Q: The target is arsenate reductase from Paraburkholderia, and the binder is an antibody Fv, with each chain numbered sequentially.
Target sequence: MITIYHNPRCSKSRAACELITTTYNSTNEATEIVEYLKHPLTVEQLKQLNAQLGCTVHEMIRDTEAEYKELQLSDLALTDTQLYEALANHPILLQRPIVVRNGRAVIGRPPENVAALFA
Starting antibody, the first reference: VH: EVQLVESGGGLVQPGGSLRLSCAASEITFSGYLLRWVRQAPGKGLEWVSDIWASGITDYADSVKGRFSISRDNSKNTMYLQMSDLRAEDTAVYYCARINLLSKTYSAVWGQGTTVTVSS VL: DIQMTQSPASLSASVGDRVTISCQASQDVEDVLNWYQHKPGRAPKLLIFDASNLYTGVPSRFSGSGSGTHFTLTISSLQPEDIATYYCLQHDLLPLTFGGGTKVEIK
Structures and outcomes alike are computed, not measured: each swap's effect is judged by comparing modelled interfaces. Take heavy-chain A53R first. Ala53 sits in CDR-H2 and only grazes the target's Glu18. Is the A53R variant predicted to be a stronger binder than the reference?

A: No, equivalent by prediction, so Ala53 stays. Arg53 forms a salt bridge with Glu18, packs against it, and adds hydrogen bonds to the target's Thr22 and Thr23. Light-chain Val32 loses its packing on the target's Lys12. Opposite charges explain the salt bridge, but the contacts don't explain why so much new bonding brings no expected gain.

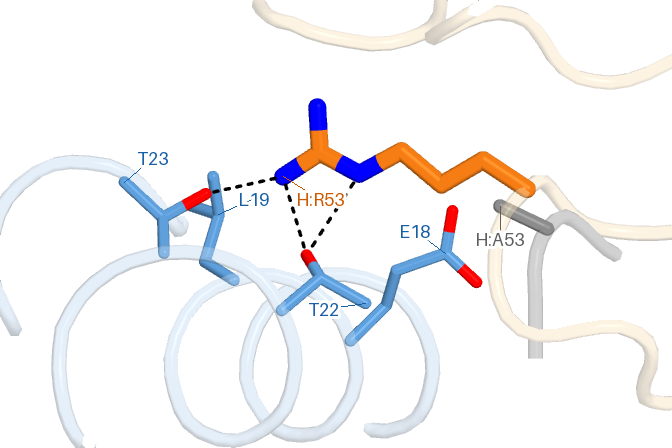
Heavy-chain A53R, with the old side chain in gray, the new one in orange and the target's Glu18, Leu19, Thr22 and Thr23 in blue. Only one of the repeated predictions is pictured each time, with dashes for its possible hydrogen bonds; some don't hold up in repeat predictions, and the text doesn't count them.

Q: Next, light-chain L93F. Leu93, in CDR-L3, packs on the target's Arg9 and Cys10. What is the expected binding outcome of L93F?

A: Probably unchanged binding, and the reference keeps Leu93. Phe93 still packs on Arg9 but no longer on Cys10. One greasy side chain replaces another here, and the larger ring probably finds no extra surface to cover.

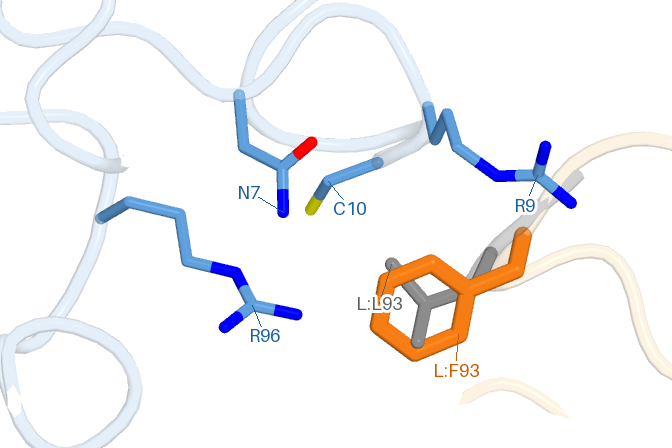
Light-chain L93F beside the target's Asn7, Arg9, Cys10 and Arg96.

Q: This step makes two swaps: heavy-chain W52R + light-chain L94I. Trp52, in CDR-H2, packs on the target's Arg14, Ala15 and Glu18. Leu94, in CDR-L3, packs on Arg9 and holds it through backbone hydrogen bonds. What's the pair likely to do to binding?

A: Likely diminish it, so neither swap is kept. The model cannot place this variant with confidence, which leaves no new contacts to read. A plausible reason is that Arg52 gives up a broad aromatic surface and brings positive charge towards Arg14. Still, the two swaps came together, and this step cannot separate their effects.

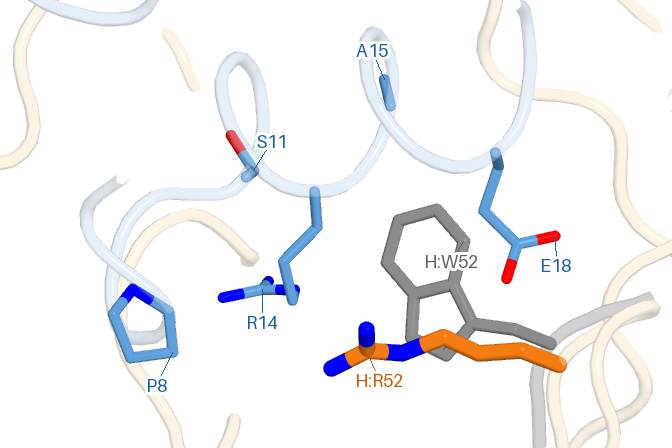
Heavy-chain W52R beside the target's Pro8, Ser11, Arg14, Ala15 and Glu18.

Q: Another pair: heavy-chain T57W + light-chain L93Y. Thr57, in CDR-H2, just brushes the target's Arg14, while Leu93 packs on Arg9 and Cys10. Does this pair make the antibody a weaker predicted binder of the target?

A: No, predicted binding is unchanged, and the reference stands. Trp57 finds no steady contact. Tyr93 keeps the packing on Arg9 and Cys10 and adds a hydrogen bond to the target's Asn7. Meanwhile light-chain Asp28 loses its salt bridge with the target's Arg62 and its hydrogen bond to Thr64. That loss may offset what the tyrosine's polar group adds.

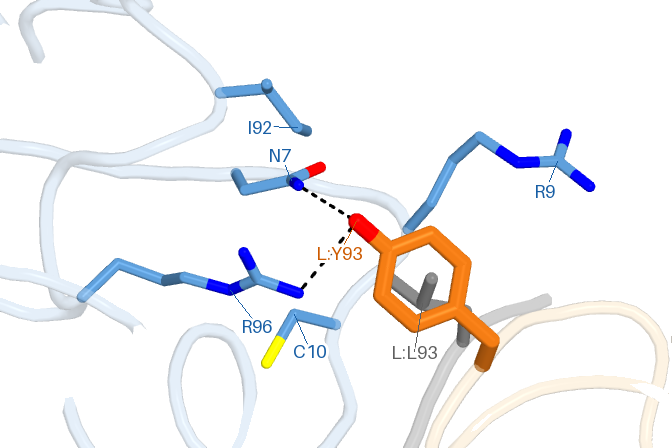
Light-chain L93Y beside the target's Asn7, Arg9, Cys10, Ile92 and Arg96.

Q: Now heavy-chain S102A. Ser102, in CDR-H3, hydrogen-bonds to the target's Glu112 through both its backbone and its side chain. Is binding to the target predicted to be enhanced by the S102A variant?

A: No, it is essentially unaltered in the prediction, and Ser102 stays. Ala102 has no hydroxyl, so the side-chain bond goes, but the backbone bond to Glu112 remains. The backbone contact is probably the more important of the two.

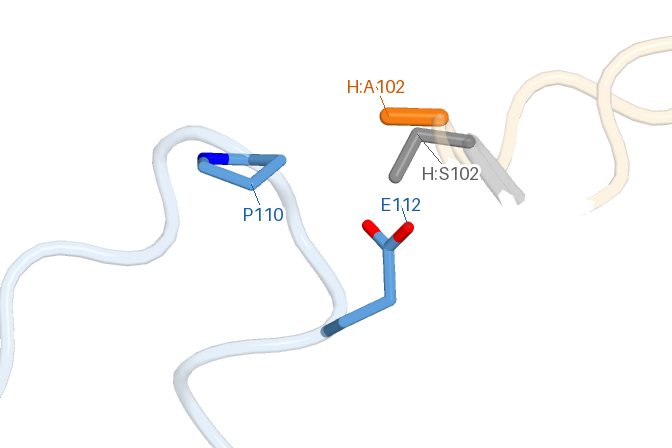
Heavy-chain S102A beside the target's Pro110 and Glu112.

Q: Next is light-chain D92H. Asp92, in CDR-L3, forms salt bridges with the target's Arg96 and Arg109, and its backbone pairs with the backbone of Ser11. Is the D92H variant predicted to be a stronger binder than the reference?

A: Yes, stronger by prediction, and His92 joins the reference. Its backbone still pairs with Ser11, but both salt bridges are gone. Asp28 also loses its salt bridge with Arg62 and its packing on Thr64, and Val32 loses its packing on Lys12. The contacts listed don't explain the gain. They do suggest that an acid is not essential at this position, even with arginines nearby.

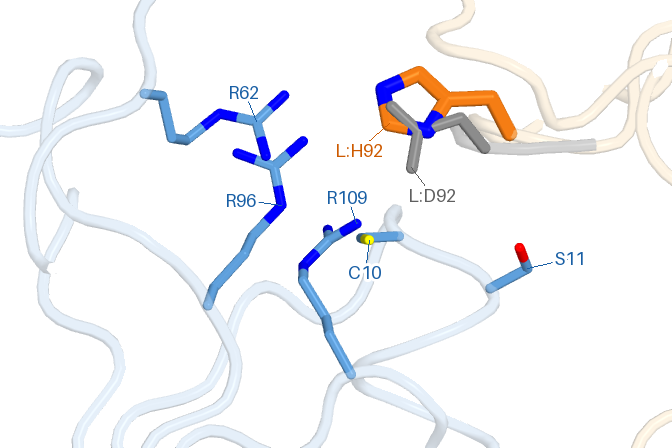
Light-chain D92H beside the target's Cys10, Ser11, Arg62, Arg96 and Arg109.

Q: From that reference, light-chain D31E. Asp31, in CDR-L1, has only slight contact with the target's Lys12. What is the expected binding outcome of D31E?

A: Probably unchanged binding, so Asp31 remains. Glu31 forms a salt bridge with Lys12, presumably because its longer side chain carries the same negative charge further. As with A53R, a new salt bridge in the model does not bring a better predicted outcome.

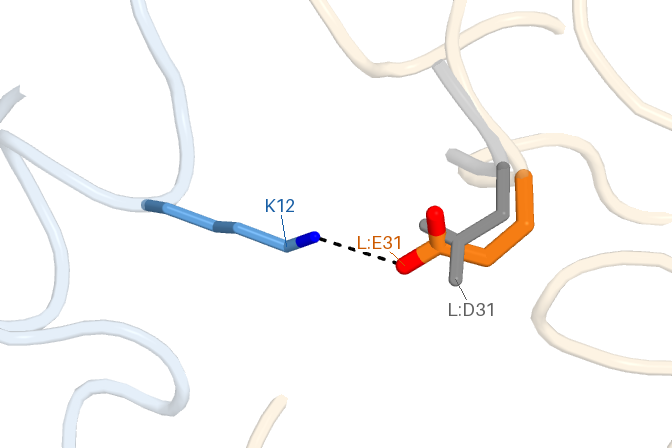
Light-chain D31E beside the target's Lys12.

Q: Two swaps again: heavy-chain N99G + light-chain H91N. Asn99, in CDR-H3, has no steady contact with the target. His91, in CDR-L3, hydrogen-bonds to Ser11 through its backbone. What's this pair likely to do to binding?

A: Likely enhance it, and both swaps are carried forward. Gly99 still makes no steady contact, and Asn91 keeps the backbone bond to Ser11. The one listed change elsewhere is a loss, Asp28's hydrogen bond to Thr64. The contacts therefore don't account for the gain, and it cannot be credited to either swap alone.

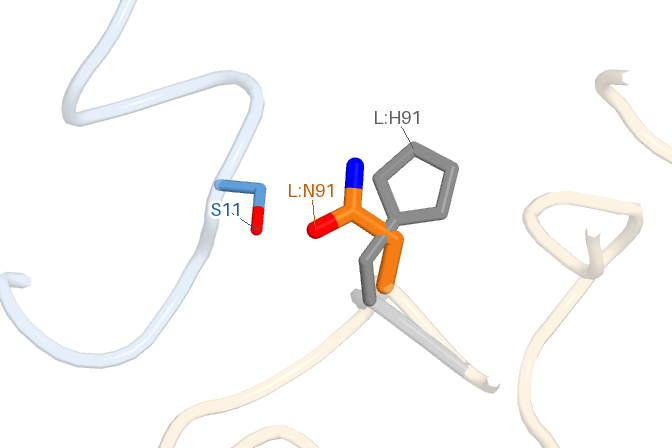
Light-chain H91N beside the target's Ser11.

Q: Now light-chain D28M + L94P. In the current reference Asp28, in CDR-L1, packs on Thr64. Leu94 packs on Arg9 and Arg14 and holds Arg9 through backbone hydrogen bonds. Does this pair make the antibody a weaker predicted binder of the target?

A: Yes, far weaker in the prediction, so both are dropped. Met28 still packs on Thr64. Pro94 keeps one backbone hydrogen bond to Arg9 but loses the backbone-to-backbone pairing and the packing. New contacts by heavy-chain Trp52 and Ser54 and light-chain Asp50 do not rescue the design. Proline's limited capacity for backbone hydrogen bonding is a likely contributor, though the lost acid at 28 may matter too.

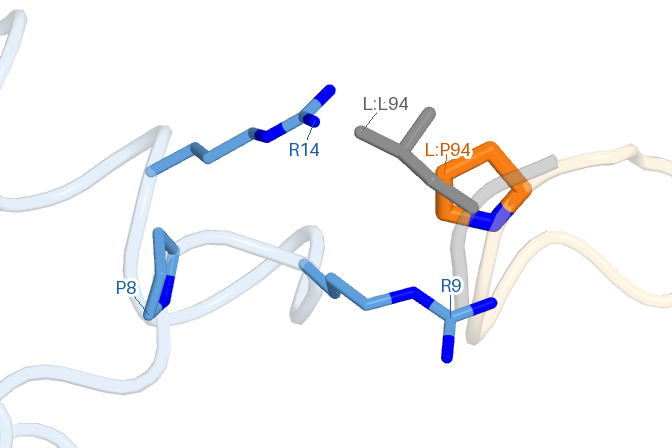
Light-chain L94P beside the target's Pro8, Arg9 and Arg14.

Q: Next, heavy-chain I56S. Ile56, in CDR-H2, makes only marginal contact with the target's Arg14 and Glu18. Is binding to the target predicted to be enhanced by the I56S variant?

A: Yes, enhanced by prediction, and Ser56 enters the reference. It hydrogen-bonds to Arg14. In CDR-H3, Leu100 now packs on Glu18 and Lys103 on Pro110, while Ser102 loses its side-chain bond to Glu112. Light-chain Leu94 no longer packs on Arg14. A small polar side chain probably suits these charged neighbours better than a greasy one.

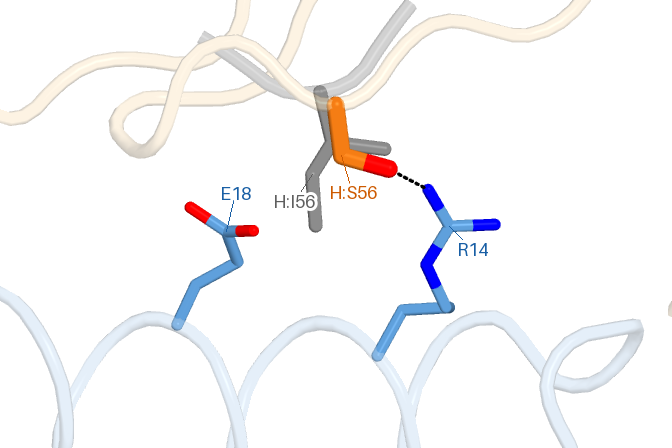
Heavy-chain I56S beside the target's Arg14 and Glu18.

Q: A light-chain pair: E30D + L94I. Glu30, in CDR-L1, forms salt bridges with Arg62 and Arg109. Leu94 packs on Arg9 and bonds to it through its backbone. Is this variant predicted to be a stronger binder than the reference?

A: Yes, stronger by prediction, and both swaps are kept. Asp30 holds both salt bridges, and Ile94 preserves every contact with Arg9. Asp28 regains its salt bridge with Arg62, though it also sits near the like-charged Glu65, and His92 now hydrogen-bonds to Arg62. Each swap conserves the chemistry of its position, which probably helps, but the gain belongs to the pair. L94I was also in the weaker pair with W52R, so its company seems to matter.

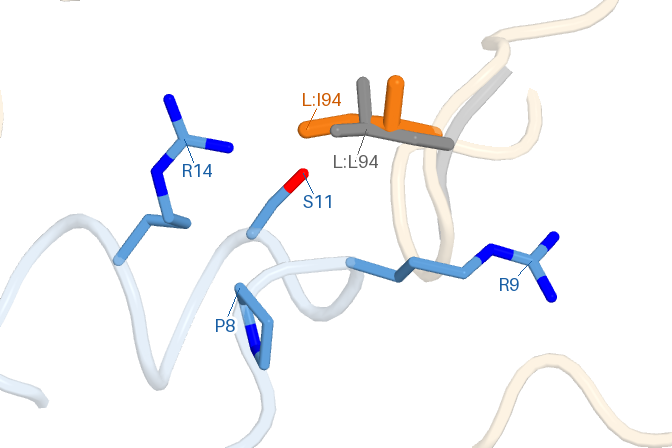
Light-chain L94I beside the target's Pro8, Arg9, Ser11 and Arg14.

Q: Another light-chain pair: D28F + I94V. Asp28 forms a salt bridge with Arg62, hydrogen-bonds to Thr64 and packs on it, and lies close to Glu65. Ile94 packs on Arg9 and bonds to it through its backbone. What is the expected binding outcome?

A: Probably greatly diminished binding, so the reference is unchanged. Phe28 packs on Thr64 and Glu65 but cannot form the salt bridge, and His92 loses its bond to Arg62. Val94 keeps all of the contacts with Arg9. That makes the lost negative charge at 28 the likelier problem, though the pair leaves this unproven.

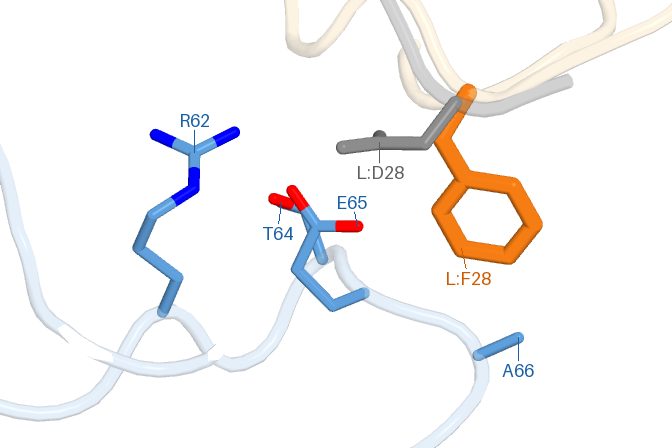
Light-chain D28F beside the target's Arg62, Thr64, Glu65 and Ala66.

Q: Now heavy-chain A53N + light-chain N91T. The backbone of Ala53 hydrogen-bonds to Glu18, and the backbone of Asn91 to Ser11. What's this pair likely to do to binding?

A: Likely diminish it by a large margin, so neither swap is kept. Both backbone bonds survive. Elsewhere, heavy-chain Leu100 loses its packing on Glu18 and Leu19, and Ser102 exchanges a hydrogen bond to Lys12 for one to Glu112. The lost greasy packing may contribute, but the contacts don't fully explain so large a drop or show which swap is responsible.

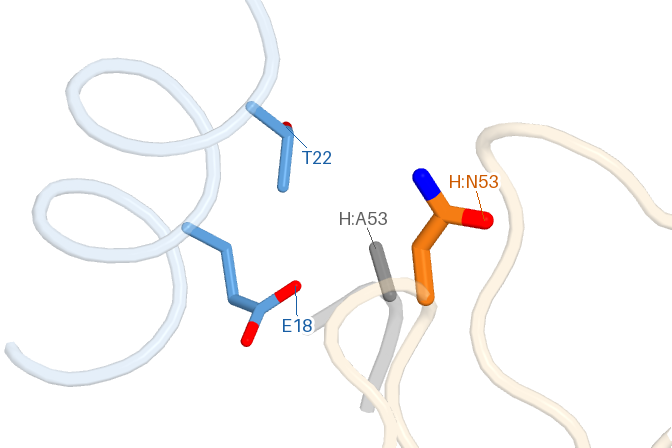
Heavy-chain A53N beside the target's Glu18 and Thr22.

Q: Next, light-chain P95Y. Pro95, in CDR-L3, has only a slight contact with Arg9. Does P95Y make the antibody a weaker predicted binder of the target?

A: Yes, far weaker by prediction, and Pro95 stays. The model gives no reliable placement for the variant, so there are no new contacts to interpret. Proline is rigid and tyrosine is bulky, so the swap may disturb the loop's shape.

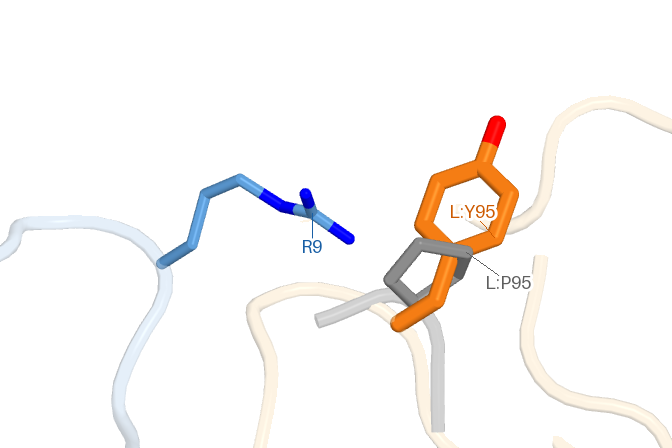
Light-chain P95Y, laid onto the earlier design's pose, beside the target's Arg9.

Q: Then light-chain D30L. Asp30 forms salt bridges with Arg62 and Arg109. Is binding to the target predicted to be enhanced by the D30L variant?

A: No, it is strongly diminished in the prediction, and Asp30 stays. Leu30 packs on Thr64 instead, and His92 loses its hydrogen bonds to Arg62 and Arg96. An uncharged side chain cannot replace an acid between two arginines, which is the likely reason.

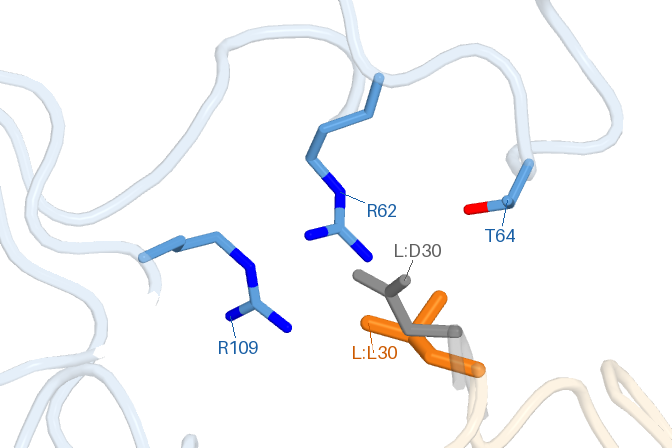
Light-chain D30L beside the target's Arg62, Thr64 and Arg109.

Q: Which design is the overall best?

A: It is the reference carrying heavy-chain N99G + I56S and light-chain E30D + H91N + D92H + L94I. It is predicted to bind far better than the starting antibody, and its modelled interface is confident.
Final antibody: VH: EVQLVESGGGLVQPGGSLRLSCAASEITFSGYLLRWVRQAPGKGLEWVSDIWASGSTDYADSVKGRFSISRDNSKNTMYLQMSDLRAEDTAVYYCARIGLLSKTYSAVWGQGTTVTVSS VL: DIQMTQSPASLSASVGDRVTISCQASQDVDDVLNWYQHKPGRAPKLLIFDASNLYTGVPSRFSGSGSGTHFTLTISSLQPEDIATYYCLQNHLIPLTFGGGTKVEIK

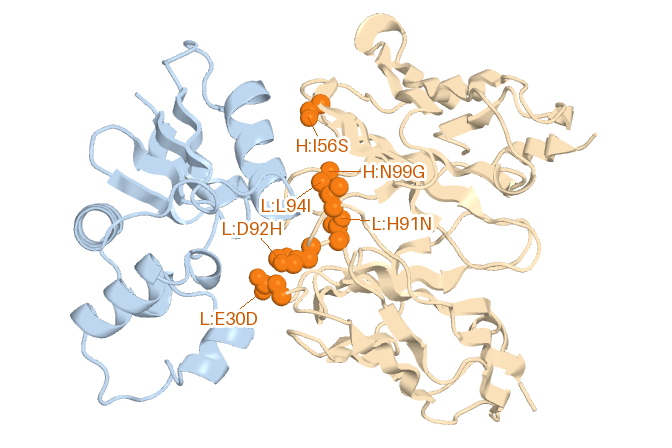
The whole final complex, with the target in pale blue, the binder in pale orange and the side chains that differ from the start as orange spheres.

Q: What does this target want from a binder?

A: On the light chain, the predictions favor an acid at 30, facing Arg62 and Arg109. Glutamate and aspartate both hold those salt bridges, and leucine costs a great deal. An acid also looks wise at 28, although both swaps that removed it came in pairs. More acid is not always better, since histidine is preferred to aspartate at 92.

Position 94 suits leucine or isoleucine against Arg9; proline there is suspect, though tested only in a pair. Position 93 accepts leucine, phenylalanine or tyrosine. Proline at 95 is best left alone. Asp50 and Val32, which meet Lys12 in the final model, were never varied.

On the heavy chain, Trp52 covers Arg14, Ala15 and Glu18, and replacing it with arginine looks risky, again on paired evidence. Serine at 56 suits Arg14, which Asp58 also engages through a salt bridge. Leu100 and Leu101 supply greasy packing around Leu19. At 102 the backbone bond appears to be enough, since alanine does as well as serine.

What to avoid, then, is losing the acid at 30, disturbing the loop at 95, or counting a new contact as a gain in itself.